Minibinder variants against a DUF4398 domain-containing protein

Target sequence: MKQKRILLAILILMMASCQSKKAANLKTVFEQKDRAVFNVMVGKNGPSDRKLACLTMGDYKCALREIDAEERAFDKIIGEINALRTGDIKHGNELKTAAANYYTAVKELEISERFTIAQQLISQNKANTEAVRDAATHKQLQLSKDKMEMHKIISKKEQLYADAKKKFDSVNHLD

Starting binder, 80 residues: MDDDSDRHAIRRMSLMMELERDIEFVQEMLERRMESDESDDDGGNPGDGSSDDEDIKEFRQLIEEFEEYLKELIKQSIKR

Folding the sequences together gives this model.
Amino acid sequence: MKQKRILLAILILMMASCQSKKAANLKTVFEQKDRAVFNVMVGKNGPSDRKLACLTMGDYKCALREIDAEERAFDKIIGEINALRTGDIKHGNELKTAAANYYTAVKELEISERFTIAQQLISQNKANTEAVRDAATHKQLQLSKDKMEMHKIISKKEQLYADAKKKFDSVNHLD
Amino acid sequence: MDDDSDRHAIRRMSLMMELERDIEFVQEMLERRMESDESDDDGGNPGDGSSDDEDIKEFRQLIEEFEEYLKELIKQSIKR
């Protein structure tokens, strides 16, 4: 009787240790995704860095190519997050959803530069009439308002992702 | 190792850099808009130009919104 209960308690402790290891491993995966996204946005010789260099030189075709590369990098990372199997980990699905939502919002801000570039090319082209160039400048104002809304969405999604991380750590005893 | 704190700071720095670039972009648009108005030498129509004044006000308001938002992000980073 006591030996069976002690053996059962040992098995439960072993199962809890394995479950905690699964949660710790998942946390490490999201830490790796966080770093991968940072490298896309800020990394030296990453697509965002190359995009900025192109824009500084006024080379908009170059900038558009680097926006395509940035989009592919985000899609790869978001796809990897969405492919994670998290249903057997406490709060794992919620963490995954919050991460994907946050990085998707960041991606949308980054690739929205395509529209800004398009209007900037119209506004700078002296072959266009003053009316066409002024309309492009007004469109750029609207696009900048849209960017402000994207920043607000990103901030909200960042907070939700941070909250999901804290909850994940708490329920899995990683804090 | 405190990787979680470092990653929070890294993400906030990245977003603040994007916001600073957006502020610079809107400031550039405002400057170009003001240069276009200065090339118009007909200043005898005080009631005409309310549309241009609205655009300039919107640019300035948007810059203020971006700057207030950047200040809030910095404030949140200090609290962490």
């Amino acid at each position: 009787m006591k030996q069976k209960r002690i053996l059962l308690a040992i098995l439960i402790l072993m199962m809890a240790s394995c479950q905690s290891k699964k949660a710790a491993n998942l946390k490490t995966v999201f830490e790796q995704k966080d770093r991968a996204v940072f490298n896309v946005m800020v990394g030296k010789n990453g697509p965002s860095d190359r995009k900025l260099a192109c824009l500084t030189m006024g080379d908009y075709k170059c900038a558009l190519r680097e926006i395509d590369a940035e989009e592919r990098a985000f899609d790869k990372i978001i796809g990897e997050i969405n492919a994670l199997r998290t249903g057997d980990i406490k709060h794992g699905n919620e963490l995954k959803t919050a991460a994907a939502n946050y990085y998707t919002a960041v991606k949308e801000l980054e690739i929205s530069e395509r529209f800004t570039i398009a209007q900037q090319l119209i506004s700078q082209n002296k072959a266009n009439t003053e009316a066409v160039r002024d309309a492009a400048t007004h469109k750029q104002l609207q696009l900048s308002k849209d960017k402000m809304e994207m920043h607000k969405i990103i901030s909200k999604k960042e907070q939700l992702y941070a909250d999901a991380k804290k909850k994940f750590d708490s329920v899995n005893h990683l804090d | 190792m405190d990787d979680d704190s470092d990653r929070h700071a890294i993400r906030r720095m990245s977003l603040m850099m994007e916001l600073e670039r957006d502020i610079e972009f809107v400031q550039e648009m405002l400057e170009r808009r003001m240069e276009s108005d200065e090339s118009d030498d007909d200043g005898g129509n005080p009631g005409d130009g309310s549309s241009d004044d609205e655009d300039i006000k919107e640019f300035r308001q948007l810059i203020e919104e971006f700057e207030e938002y950047l200040k809030e992000l910095i404030k949140q980073s200090i609290k962490r």

The site lay along the target's helices. Helix 1 of the binder ran past target E31, D34, F38, M41 and V42, then reached target K147 and H151. Helix 2 rested against target L141, S144, K145, M148 and S155. Every structure and binding outcome here is a computed prediction, and none comes from an assay.

A script chose the replacements, making each variant from the running best, which at first was the starting binder. Replacements always refer to binder residues.

Variant 1. D3S and L15V were made together. D3 sat in a loop without lasting target contact, while L15, in helix 1, lay against target I154. The pair was a predicted regression from the running best and was dropped. No reliable pose emerged. The shorter valine may have covered I154 poorly, and it is less suited to helices than leucine, but its effect could not be separated from that of D3S.

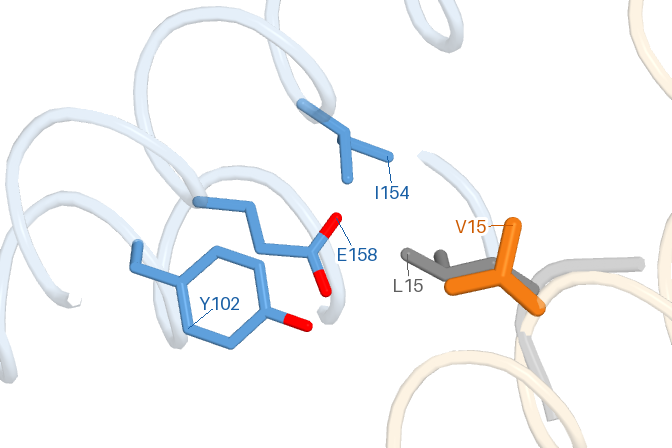
L15V beside target Y102, I154 and E158, with the old side chain in gray, the new one in orange and target residues in blue. Each close-up shows one of several predicted models, with close polar atoms joined by dashes; only those that persist from model to model count as bonds in the text.

Variant 2. E58Q removed the charge from a helix 2 glutamate that touched target L141 and formed a salt bridge with target K145. Predicted affinity turned out about the same, and E58 stayed. The variant could not be placed with confidence, so its contacts were unknown. Glutamine has much the same shape as glutamate, which suggested that the charge here was dispensable.

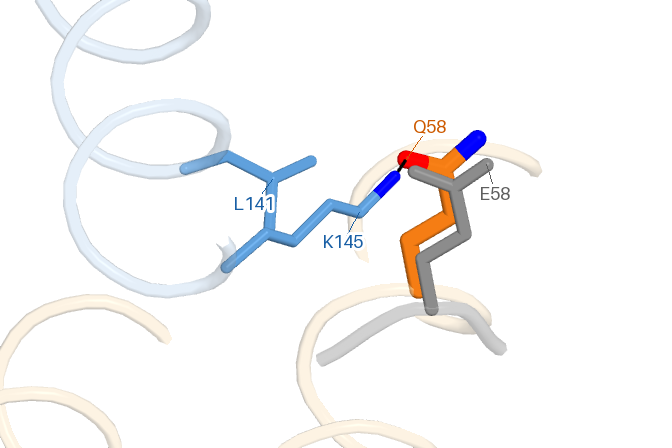
E58Q shown with target L141 and K145.

Variant 3. F25Q replaced a helix 1 phenylalanine that leaned on target T116. The takeaway was that modelled binding improved, and F25Q entered the running best. Q25 only grazed target E113, T116 and K147. Those neighbours are polar or charged, so an amide probably suited them better than an aromatic ring, even with so little direct contact.

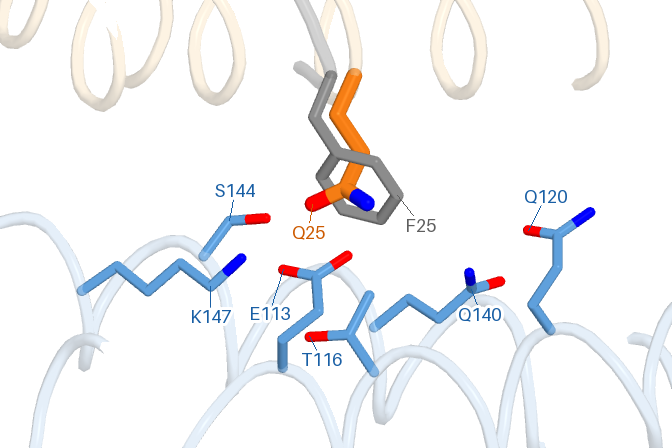
F25Q among target E113, T116, Q120, Q140, S144 and K147.

Variant 4. D22E lengthened a helix 1 aspartate that made a salt bridge with target K147 and a hydrogen bond to target H151. Predicted binding held steady versus the running best, which kept D22. E22 retained the salt bridge and traded the H151 bond for one to target S144. Elsewhere, binder R11 gained contacts and binder Y69 lost its hydrogen bond to target S155. Preserving the negative charge probably made the extra length tolerable.

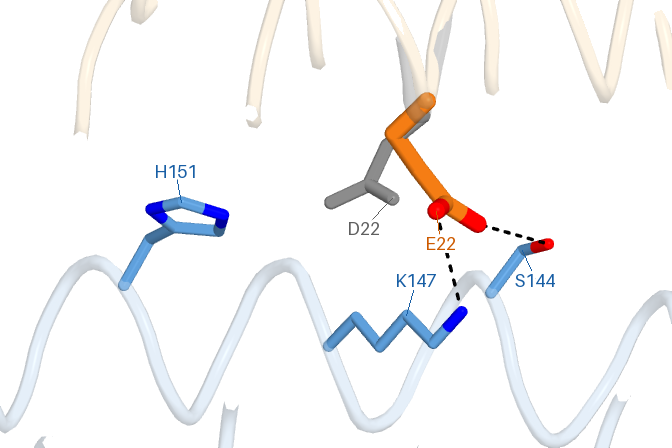
D22E with target S144, K147 and H151.

Variant 5. L62E put an acid in place of a helix 2 leucine nestled against target S144 and K145. When it was introduced, computed binding declined, and L62 was retained. E62 formed a salt bridge with K145 but left S144. The pose moved, and binder D22 lost its bond to target H151. The new ion pair apparently did not repay the cost of putting a charge where a nonpolar side chain had fitted.

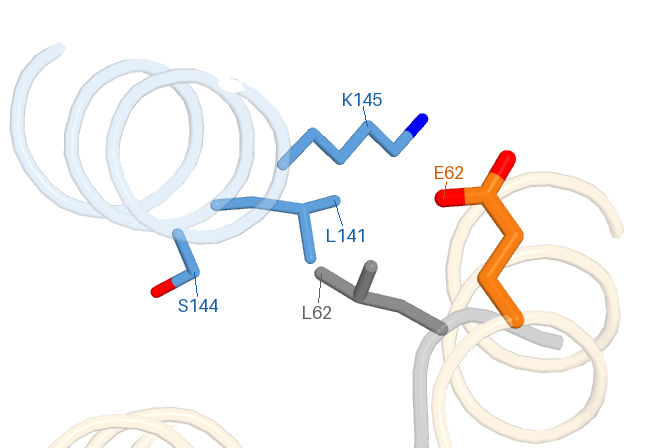
L62E alongside target L141, S144 and K145.

Variant 6. D22A cut back the aspartate that engaged target K147 and H151 to a methyl group. With it in the binder, binding was predicted to weaken, so it was discarded. A22 merely brushed K147, and binder Y69 again lost its bond to target S155. Alanine can form neither a salt bridge nor a side-chain hydrogen bond, which likely explained the decline.

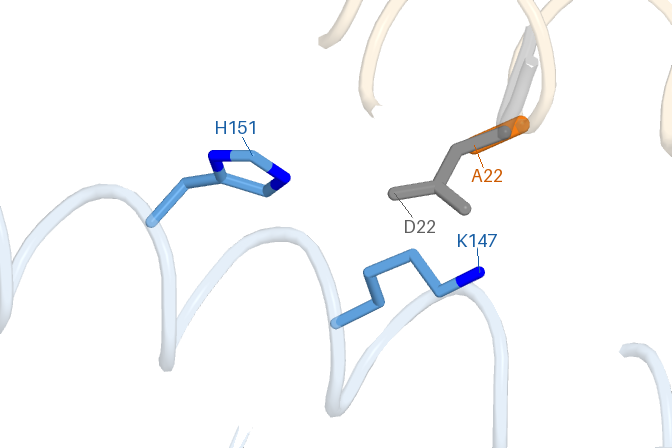
D22A with target K147 and H151.

Variant 7. R12L and D22T both altered helix 1, where R12 paired with target E158 and D22 with target K147 and H151. The computed result was a step back from the running best, and neither was kept. L12 had no persistent contact, T22 scarcely reached target S144, and the binder shifted. Both salt bridges were gone, so either replacement could have contributed, although the result agreed with a preference for an acid at position 22.

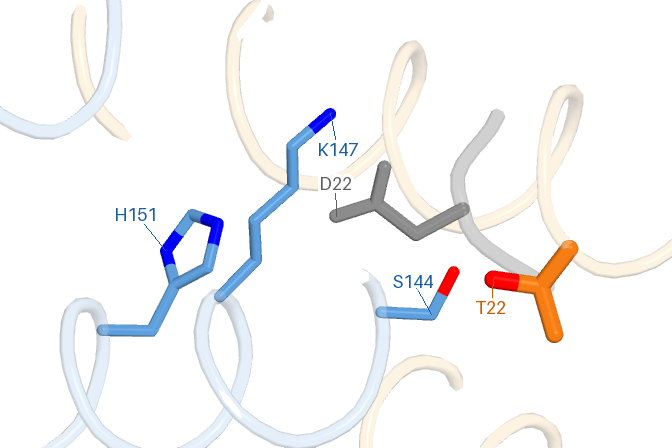
D22T near target S144, K147 and H151.

Variant 8. Y69F removed the hydroxyl from a helix 2 tyrosine that lay on target M148, H151 and K152 and hydrogen-bonded to target S155 and the H151 backbone. Predicted affinity came out higher, and Y69F was carried forward. F69 kept the ring contacts and also rested on S155, while binder R11 gained contact with target M41. The ring seemed to be the useful part. The hydroxyl's bonds may not have compensated for its removal from water.

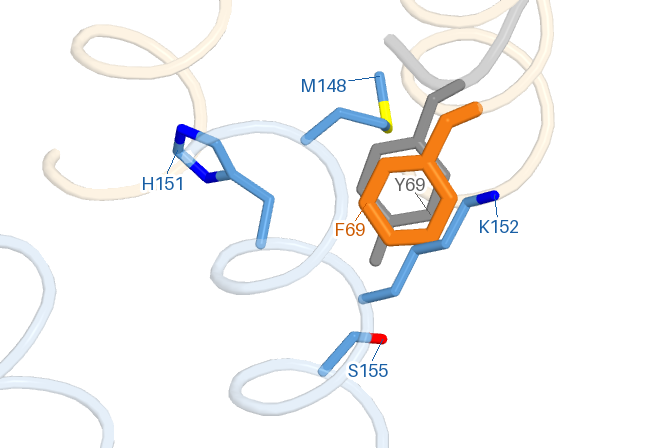
Y69F against target M148, H151, K152 and S155.

Variant 9. D22N exchanged the aspartate facing target K147 and H151 for its neutral amide. The upshot was that modelled binding deteriorated sharply, and D22 remained. N22 still hydrogen-bonded to H151, but the K147 salt bridge disappeared. Since the shape hardly changed, this was the clearest sign that the charge mattered. The contacts did not explain why the drop was steeper than with alanine, which had been tried in an earlier running best.

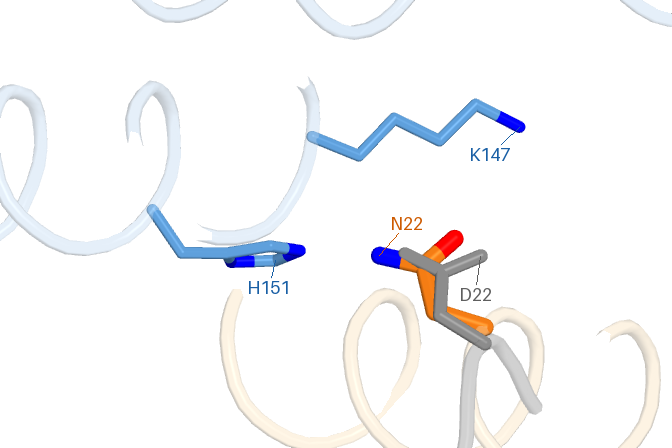
D22N with target K147 and H151.

Variant 10. R11Y replaced a helix 1 arginine that touched target M41 and sat near the like charge of target K165. Computed binding stayed level with the running best, and R11 was left in place. Y11 settled against target V37, F38, M41 and Y102. A ring suits that largely nonpolar patch and avoids repulsion from K165, yet the contacts gave no clear reason why no gain followed.

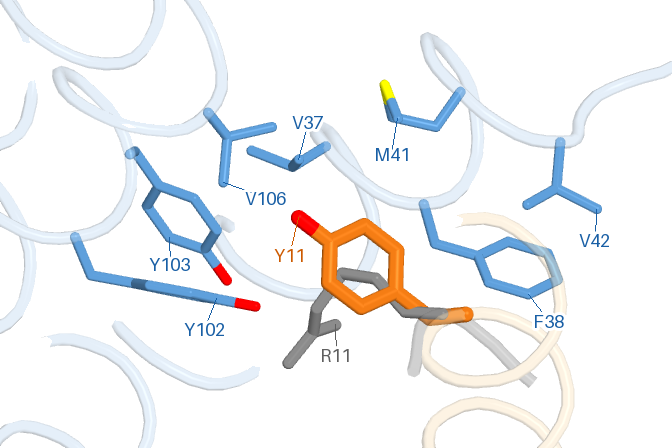
R11Y among target V37, F38, M41, V42, Y102, Y103 and V106.

Variant 11. E58Y placed an aromatic ring at the helix 2 position that contacted target L141 and paired with target K145. When it was introduced, predicted binding declined steeply, and it was set aside. No trustworthy pose was obtained. Neutral glutamine had been tolerated here, so the tyrosine's bulk was a likelier cause than the lost charge, though no clash could be confirmed.

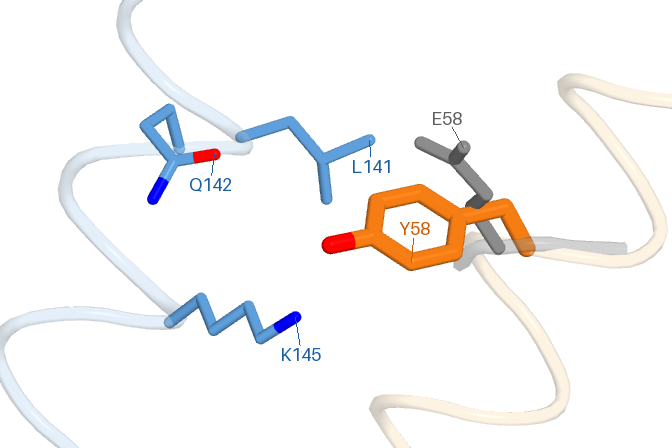
E58Y with target L141, Q142 and K145.

Variant 12. D55E extended a helix 2 aspartate that hydrogen-bonded to target H138. With this replacement, binding was expected to stay about the same, and the running best kept D55. E55 lost the bond and made only glancing contact with target H138 and L141. That hydrogen bond therefore appeared to contribute little.

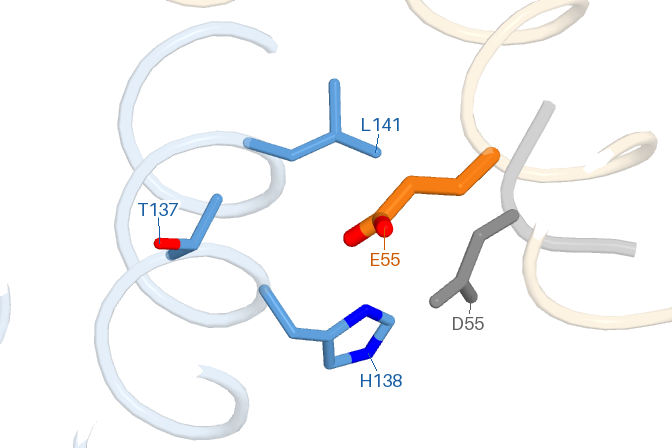
D55E beside target T137, H138 and L141.

Variant 13. H8R and L73N were combined. H8, in helix 1, touched and hydrogen-bonded to target E158, while L73, in helix 2, just reached target S155. The pair was a predicted improvement on the running best, and both were adopted. R8 formed a salt bridge with E158, hydrogen-bonded to target Q159 and lay against target A162. N73 remained at the fringe of S155. The longer, positively charged arginine offered a plausible explanation, but neither replacement was tried alone, so the gain belonged to the pair.

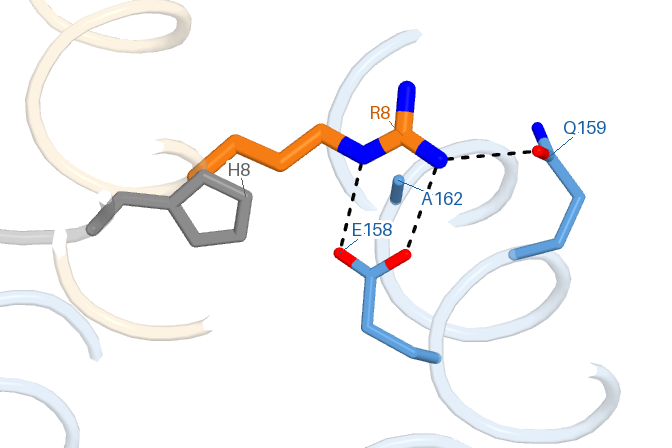
H8R with target E158, Q159 and A162.

Variant 14. I10A and F66K changed a residue in each helix. I10 had rested on target R35 and F38, and F66 on target K147 and M148. Modelled affinity turned out essentially unchanged, and neither was taken up. In a shifted pose, A10 still touched F38, while K66 contacted M148 and hydrogen-bonded to the side chain and backbone of target S144. The new bonds may have offset lost nonpolar contact, but the individual effects were unresolved.

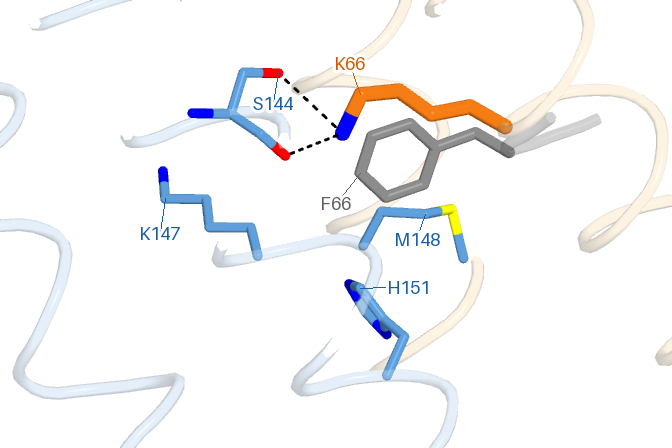
F66K near target S144, K147, M148 and H151.

Variant 15. R7S shortened an arginine early in helix 1 that formed salt bridges with target E31 and D34 but also lay close to target K27 and K165. The takeaway was stronger predicted binding, and R7S joined the running best. S7 kept contact with E31 and hydrogen-bonded to D34 and K165, although binder R12 lost its salt bridge to target E158. A small neutral hydroxyl probably suited this mixed-charge patch because it could bond with acid and base alike without repelling the lysines.

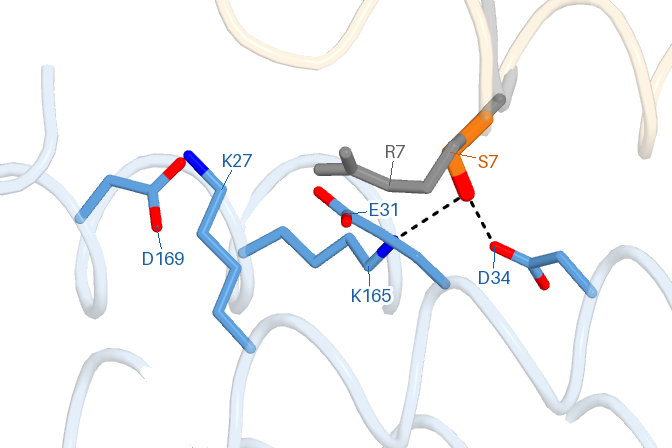
R7S among target K27, E31, D34, K165 and D169.

Variant 16. R32Q neutralized a helix 1 arginine that only skimmed target Q120 and Q140. Computed binding deteriorated versus the running best, so R32 stayed. Q32 had no regular target contact. The pose changed, with binder S7 losing its hydrogen bonds to target D34 and K165 and binder R8 its salt bridge to target E158. The faint contacts of R32 did not explain this, and its influence may have been indirect.

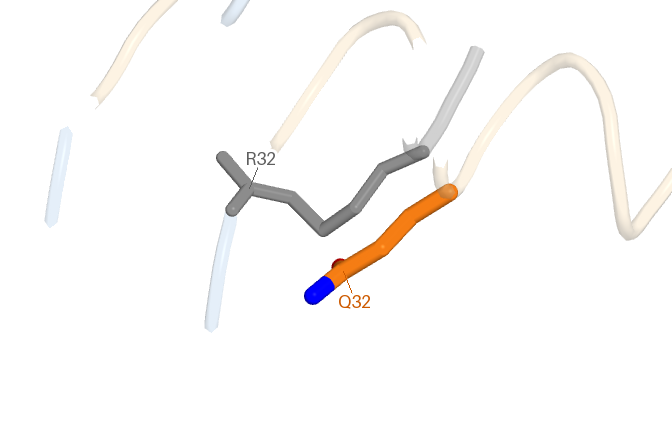
R32Q, with the old binder laid onto the new pose and no target residue near enough to draw.

Variant 17. N45D and D55L were introduced together. N45 lay in a loop with no consistent target contact, and D55, in helix 2, by now only lightly touched target H138 and L141. When the pair entered the binder, predicted binding fell markedly, and both were rejected. D45 stayed clear of the target, while L55 pressed against H138 and L141. The binder moved, and S7 and R8 lost their hydrogen bonds to target D34, K165 and Q159. Closer contact at position 55 may have disturbed the far end of the interface, but N45D could also have been responsible.

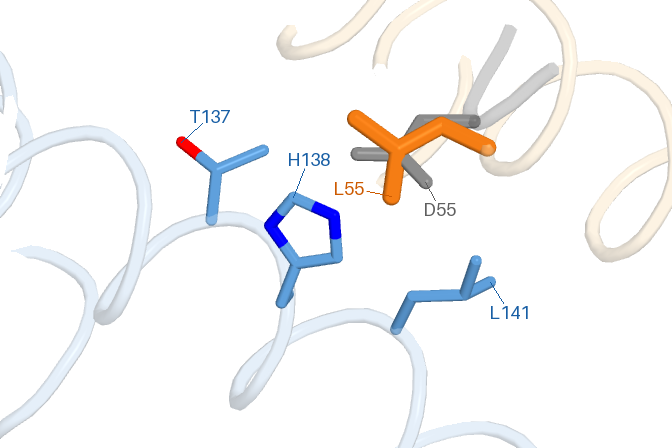
D55L beside target T137, H138 and L141.

The best design overall was variant 15, which carried R7S, H8R, F25Q, Y69F and L73N. It was predicted to bind far better than the starting binder, and its interface was modelled with confidence.

Final sequence: MDDDSDSRAIRRMSLMMELERDIEQVQEMLERRMESDESDDDGGNPGDGSSDDEDIKEFRQLIEEFEEFLKENIKQSIKR

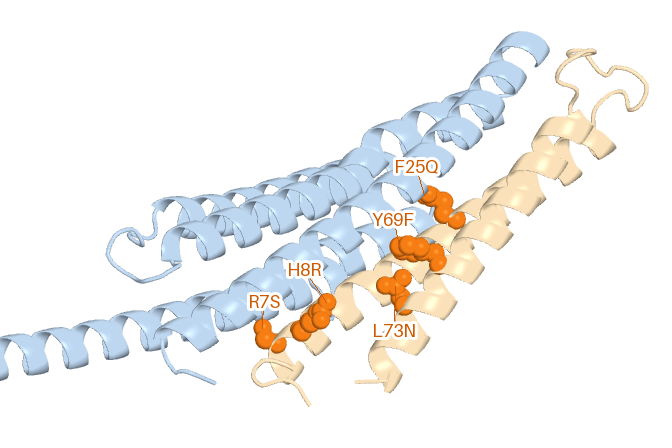
The whole final complex, with the target in pale blue, the binder in pale orange and side chains that differ from the start as orange spheres.

On helix 1, the predictions favored an acid at binder position 22, facing target K147. Aspartate and glutamate both served, while every variant with a neutral residue there fared worse. They also favored a small polar side chain at 7, between target D34 and K165, and glutamine at 25, which hydrogen-bonded to target E113 and K147 in the final model. Arginine at 8, facing target E158, was favored with the caveat that it arrived alongside N73. Position 11 accepted arginine or tyrosine.

On helix 2, the predictions favored leucine at 62, against target S144, K145 and M148, and phenylalanine at 69, against target M148, H151 and K152. Position 58 tolerated glutamate or glutamine, and 55 either acid. They argued against an acid at 62, tyrosine at 58 and glutamine in place of R32, and against the pairs D3S with L15V and N45D with D55L. Overall, the modelled target preferred nonpolar side chains around its M148 and polar ones matched to the charges nearby, and an added salt bridge or closer contact did not by itself ensure a gain.